A methionine sits amid a helical face of the ribosomal processing cysteine protease Prp, from unclassified Quinella, and three helices of a 72-residue minibinder gather around it. All structures and binding outcomes here are computational estimates, and none has been measured.

The target, possibly one domain of the protein: MIVAEIYKQGDGKIIGFSVDGHANTAARGFDIYCAGASMMSQSTFLCLRDHLKRDFTWDAAHGRLMLRLKDPPDDKTEVAFQTMLIGMKELEKLAPQIIKVTEKNFLGGETK

The starting binder: MSEEEFRRRAKRFFREVAKRSPELREAAEELERAAEEDEENFLLKVNYGAFYIMLQARNDPELRELFIDAFQ

Predicted complex (target, then binder):
């Protein structure tokens, strides 16, 4: 099963995501949904790095893609993330047994 | 992967779809043109356009393999 988690801060703006795509290698048709999820996450990464020029962490270890903004989110990062989220939700509608999308609120790791 | 490599892969995918699918040809040609010309909107259009084509073609073995090759 592909699991996409979307992380939001207190005002509802997205600050990151993770996509775990290695959970079910035996399902026929999994490869096209994995490719779709990869396309959406990679284009979001390219947009943040190359067009918006934001600072973020990016990790692809253990079959999991993870991105977390270091810069504060703004209206432009929100457009990029919401575009990805909309696409991921459409994949979930088509194949709810293959992909799951969860949105989570970060209560913040802010100190002081 | 670089944005140039991602753009190249997307353009190739749209071109091959247009060659193989009369039904999808107009959409694929527009998306190939967008990948060539409209740098600000390209990544947005690729997300929706390639996804739309994948949905229409997912039961076509050749188009499935082209999509997987391009984006996985």

That methionine is the target's M39. Each round makes substitutions in the current lead, which at first is the starting binder.

Round 1. Gain, loss or no change from E39D, A50M and F67Y?

Prediction: A large loss, and the lead stands. Binder A50 and F67 both rest against target M39, with F67 also covering I32, A35 and G36. The variant has no reliable pose. A bulkier methionine or an added hydroxyl may crowd this nonpolar patch, though shortening binder loop residue E39 could also contribute.

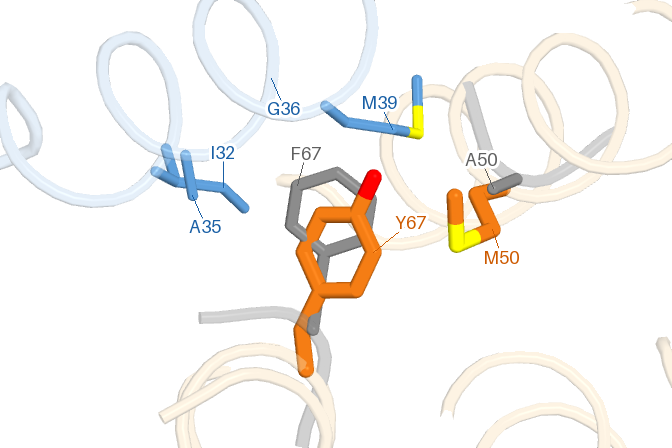
F67Y and A50M laid onto the earlier pose by target I32, A35, G36 and M39, with old side chains gray, new ones orange and target residues blue. Dashes in these pictures mark polar contacts in a single prediction; the discussion ignores those that don't recur across predictions.

Round 2. Would L44I and Q56K disrupt binding to the target?

Prediction: No, they enhance it, and both enter the lead. On binder helix 3, L44 touches target T83, whereas I44 has no consistent partner in this model. Neither does position 56, before or after, so the contacts leave the gain unexplained.

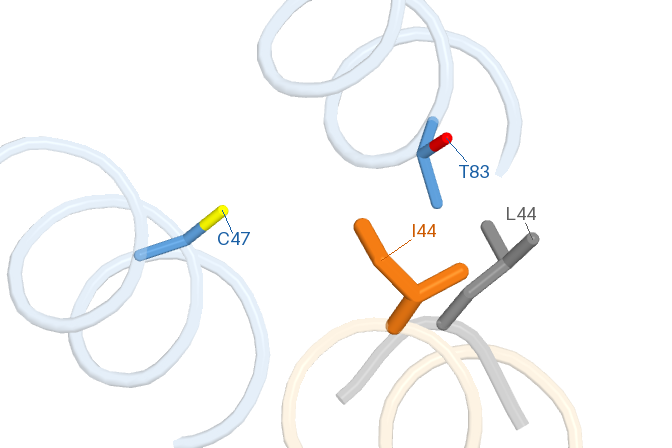
L44I near target C47 and T83.

Round 3. Classify the effect of V46L, A50R and F51N on binding as increased, decreased or unchanged.

Prediction: Sharply decreased, so none is kept. Binder V46 grazes target M39, A50 lies against it, and F51 meets M40, E90 and L91. No trustworthy pose remains. A long charged side chain and a small amide seem poorly suited to this oily surface, but their effects cannot be separated.

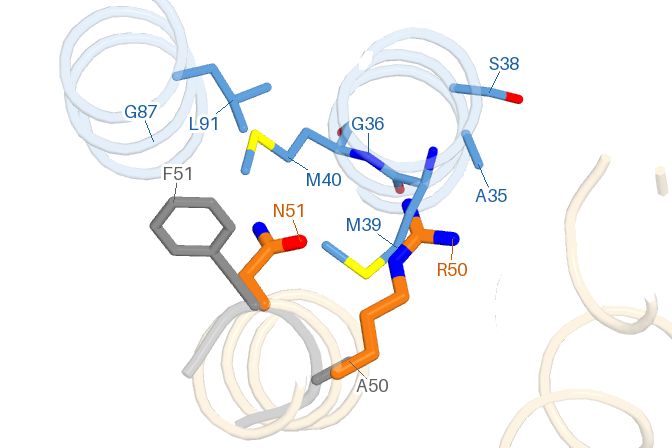
F51N and A50R laid onto the earlier pose by target M39, M40, G87 and L91.

Round 4. True or false: F51N with R58Y makes the binder weaker.

Prediction: True, much weaker, and the pair is dropped. Binder R58 only brushes target I32 and L94 in the lead, and the variant cannot be placed with confidence. F51N recurs from round 3, which suggests, without isolating it, that position 51 needs a nonpolar side chain.

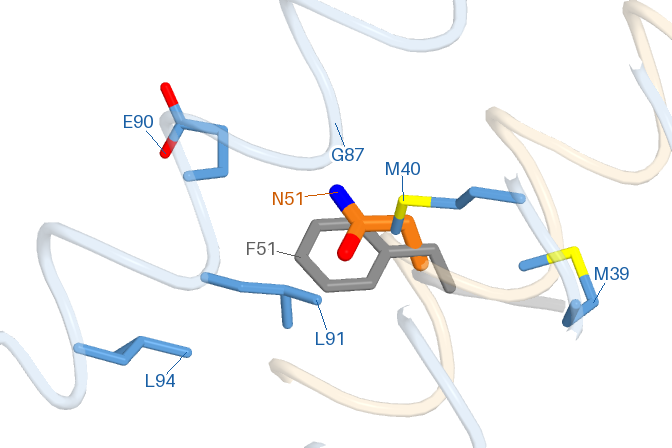
F51N near target M39, M40, G87, E90, L91 and L94.

Round 5. Gain, loss or no change from E39P?

Prediction: A loss, leaving the lead as it is. Binder E39 makes only glancing contact with target H51, yet the proline variant has no dependable pose. Proline may restrict the loop leading into helix 3.

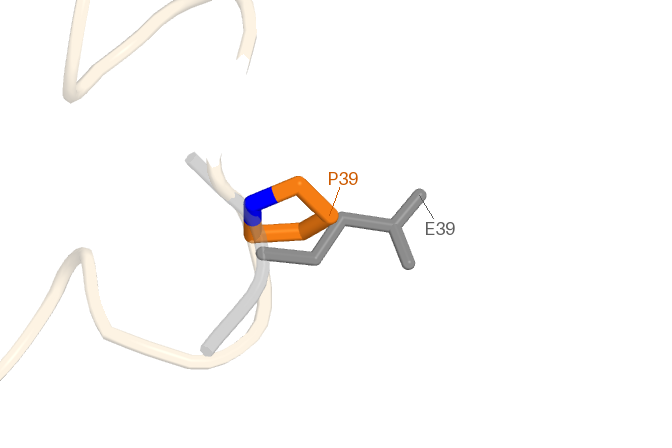
E39P, with no target residue close enough to be drawn.

Round 6. Would V46T and F51Y disrupt binding?

Prediction: Yes, binding is disrupted, and both are discarded. The pose becomes uncertain. Each substitution brings a hydroxyl toward nonpolar target residues, M39 for binder position 46 and M40 and L91 for position 51. Burying either without a partner could be costly.

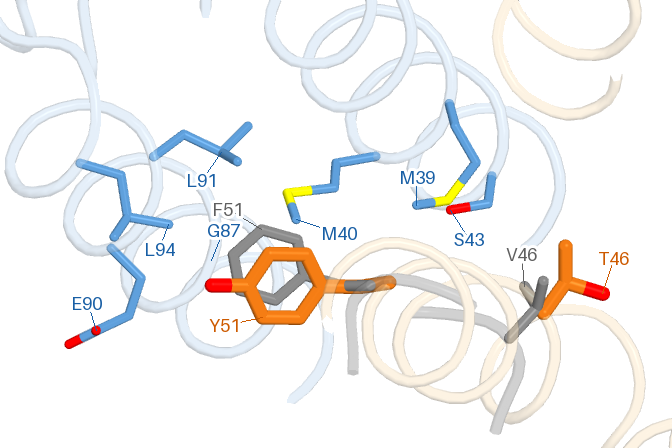
F51Y and V46T near target M39, M40, S43, E90 and L91.

Round 7. Is binding increased, decreased or unchanged by L43D?

Prediction: Decreased, so leucine stays. Binder L43 nestles against target S43, L46 and C47, while the aspartate variant finds no convincing pose. This largely nonpolar spot probably cannot repay the cost of stripping water from a carboxylate.

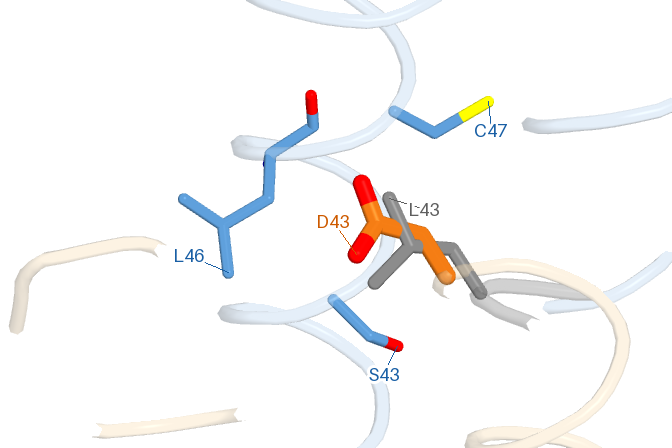
L43D near target S43, L46 and C47.

Round 8. True or false: E40Y with Q72F weakens binding.

Prediction: True, and the lead holds. Binder E40 leans on target H51, and the terminal Q72 on target A35. With aromatic rings at both positions the pose is unresolved, and either could be responsible.

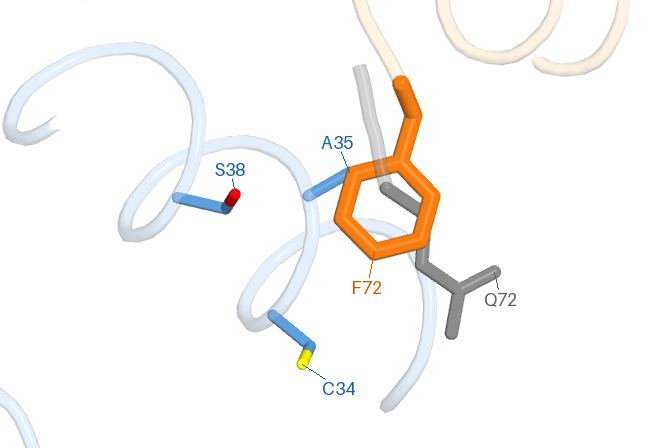
Q72F near target C34, A35 and S38.

Round 9. Gain, loss or no change from E40H and L55D?

Prediction: A large loss, and neither carries forward. No reliable pose emerges. Aspartate replaces the leucine-to-leucine contact between binder L55 and target L94 with a charge, a likely mismatch, although changing the glutamate beside target H51 may also matter.

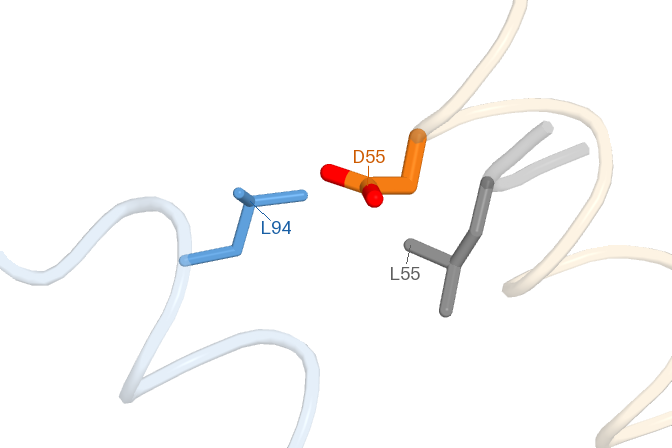
L55D near target L94.

Round 10. Would E40D disrupt binding?

Prediction: Yes, severely, so glutamate remains. Aspartate keeps the charge but is one carbon shorter, and the model no longer settles on a pose. Since the tyrosine and histidine variants also fare badly, reaching target H51 may take both the length and the chemistry of glutamate.

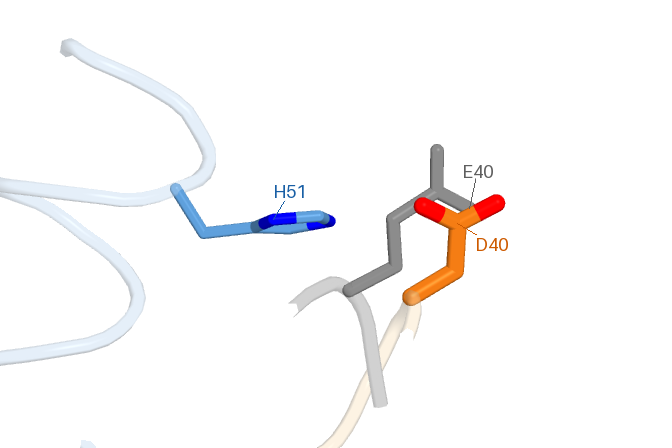
E40D near target H51.

Round 11. Classify the effect of N47T on binding as increased, decreased or unchanged.

Prediction: Increased, and T47 joins the lead. Like the asparagine, it touches target M40 and hydrogen-bonds to S43. It gives up target T83 and sits snugly against S43, which binder F6 and L43 cease to touch. Threonine's methyl group and hydroxyl plausibly suit a spot that is partly oily and partly polar.

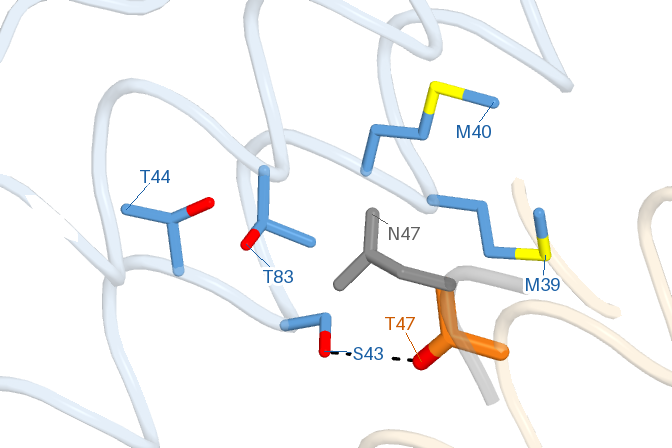
N47T near target M39, M40, S43, T44 and T83.

Round 12. True or false: E37T with R64A makes the binder weaker.

Prediction: False, it becomes stronger, and both are kept. Binder R64, on helix 4, contacts target I32 but lies close to the positive R28. Alanine just grazes I32 and removes that charge. Relieved repulsion is a likely reason, though E37T, in a loop with no lasting target contact, may contribute.

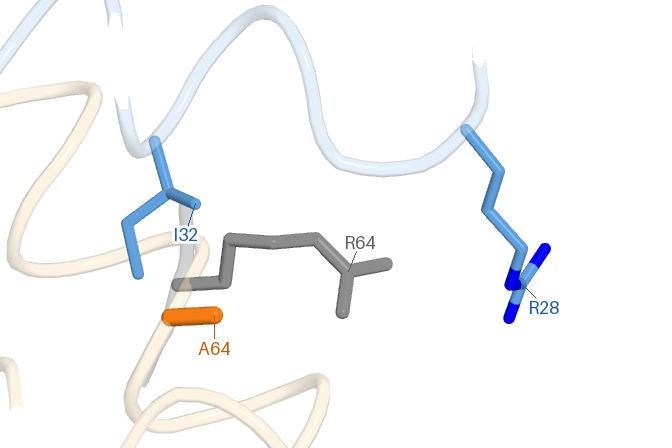
R64A near target R28 and I32.

Round 13. Gain, loss or no change from S2D, F51L and Y52Q?

Prediction: A gain, and all three enter the lead. Binder L51 keeps target M39 and L91, trading M40 and E90 for G87. Binder Q52 hydrogen-bonds to target E90, where the tyrosine had no regular partner, and position 2 stays peripheral. Elsewhere, binder E40 gains a backbone hydrogen bond to target H51 and a salt bridge with K76, while binder Y48 loses its bond to the backbone of target T83. A compact nonpolar residue beside a new hydrogen-bond donor may fit better, but the credit cannot be divided.

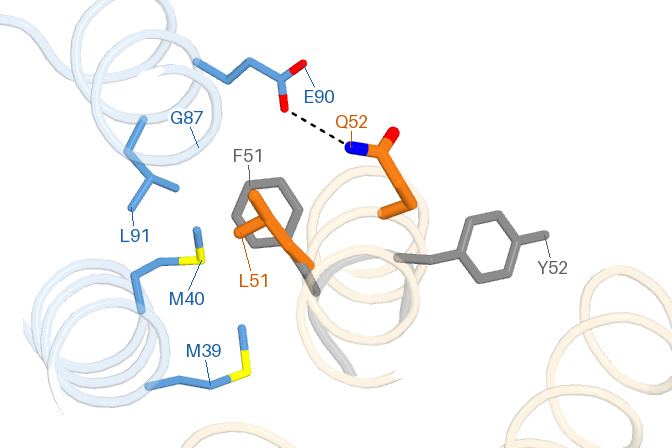
F51L and Y52Q near target M39, M40, G87, E90 and L91.

Round 14. Would E3K and F42K disrupt binding?

Prediction: No, they enhance it, and both are adopted. Binder E3, on helix 1, hydrogen-bonds to target H51 but sits near the negative D50. K3 rests against D50, presumably easing repulsion. Binder F42 also touches H51, whereas K42 makes no steady contact. Binder D38 now hydrogen-bonds to H51, and E40 settles against target H51 and L52, losing its salt bridge. Either substitution could drive the gain.

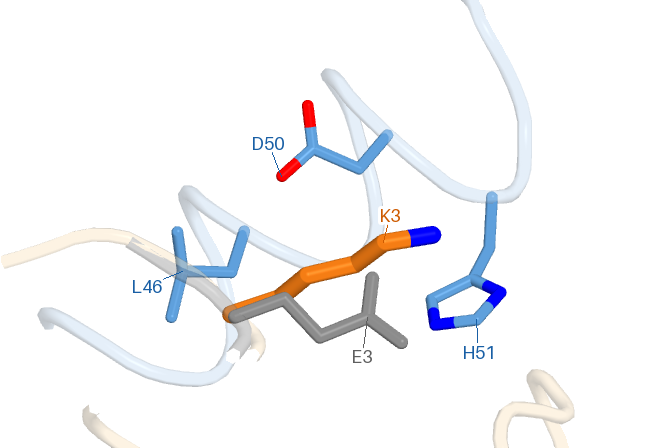
E3K near target L46, D50 and H51.

Round 15. Is binding increased, decreased or unchanged by L43V and L55M?

Prediction: Decreased, so both leucines stay. Binder L43 spans target L46, C47 and H51, but valine reaches only H51. Binder M55 keeps target L94 and adds E90, while binder E40 slips off target L52 and Y48 off T83. Valine's short reach is the likelier cause, though it is not tried alone.

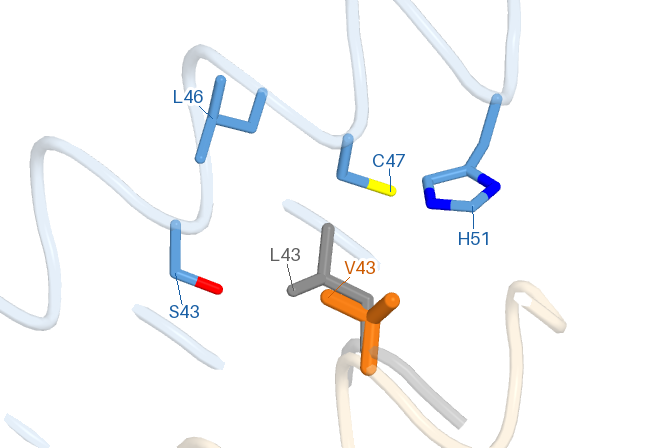
L43V near target S43, L46, C47 and H51.

Round 16. True or false: T47R with D69E weakens binding.

Prediction: True, greatly, and neither is retained. Binder T47 fits among target M39, M40 and S43, while D69 has no consistent target partner. The variant lacks a credible pose, probably because arginine is too long and charged for that space.

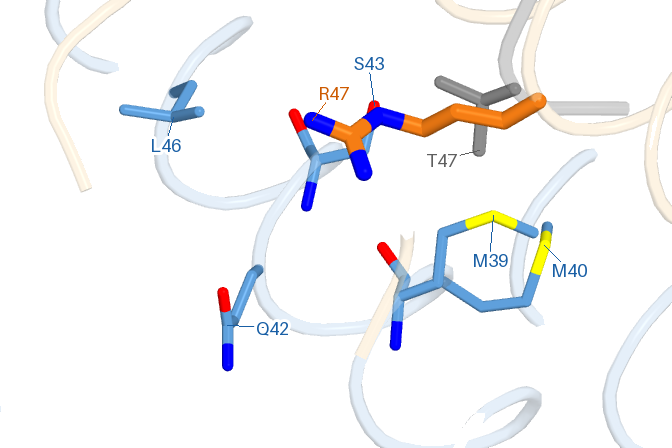
T47R laid onto the earlier pose by target M39, M40, Q42, S43 and L46.

Round 17. Gain, loss or no change from F71L?

Prediction: A large loss, so phenylalanine stays. Binder F71, on helix 4, lies against target M39 and makes a backbone hydrogen bond to S38. Leucine is also nonpolar, yet gives no dependable pose, suggesting that the ring's size or flat shape matters.

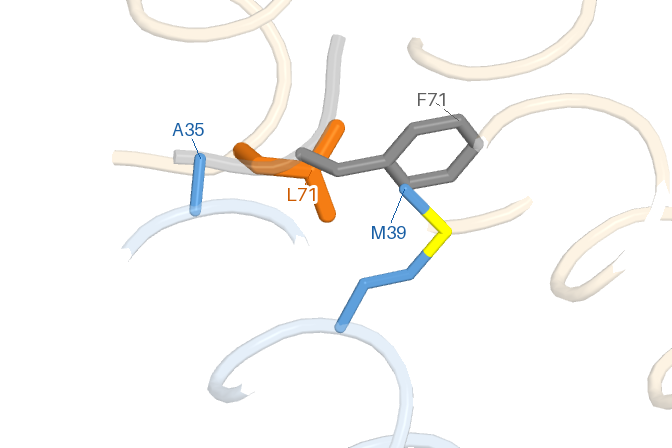
F71L near target A35 and M39.

The best design overall comes from round 14. It carries S2D, E3K, E37T, F42K, L44I, N47T, F51L, Y52Q, Q56K and R64A, and is predicted to bind far better than the start, with a confidently modelled interface.

Its sequence: MDKEEFRRRAKRFFREVAKRSPELREAAEELERAAETDEENKLIKVTYGALQIMLKARNDPELAELFIDAFQ

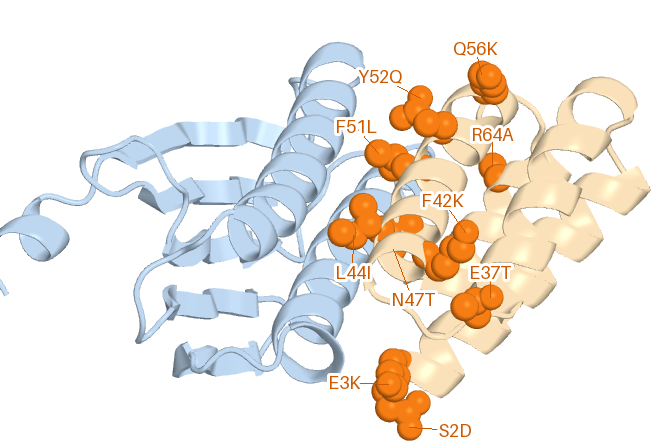
The final complex, with the target pale blue, the binder pale orange and side chains that differ from the start as orange spheres.

For this target, the predictions favor a close nonpolar fit around its M39 and M40, supplied by binder F6, A50, L51, F67 and especially F71. They favor leucine at binder 43 against target L46 and C47, leucine at 55 against target L94, and a small threonine at 47 bonded to target S43. At the rim, they favor glutamate at binder 40 beside target H51 and, on evidence from combined substitutions, glutamine at 52 toward target E90, lysine at 3 by target D50, and an uncharged residue at 64 near target R28. They weigh against shortening binder 40 or 71, proline at 39 and a charge at 43. Less certainly, they discourage bulk at 47 or 50, polar groups at 51, 55 or 67, and like charges facing each other across the interface.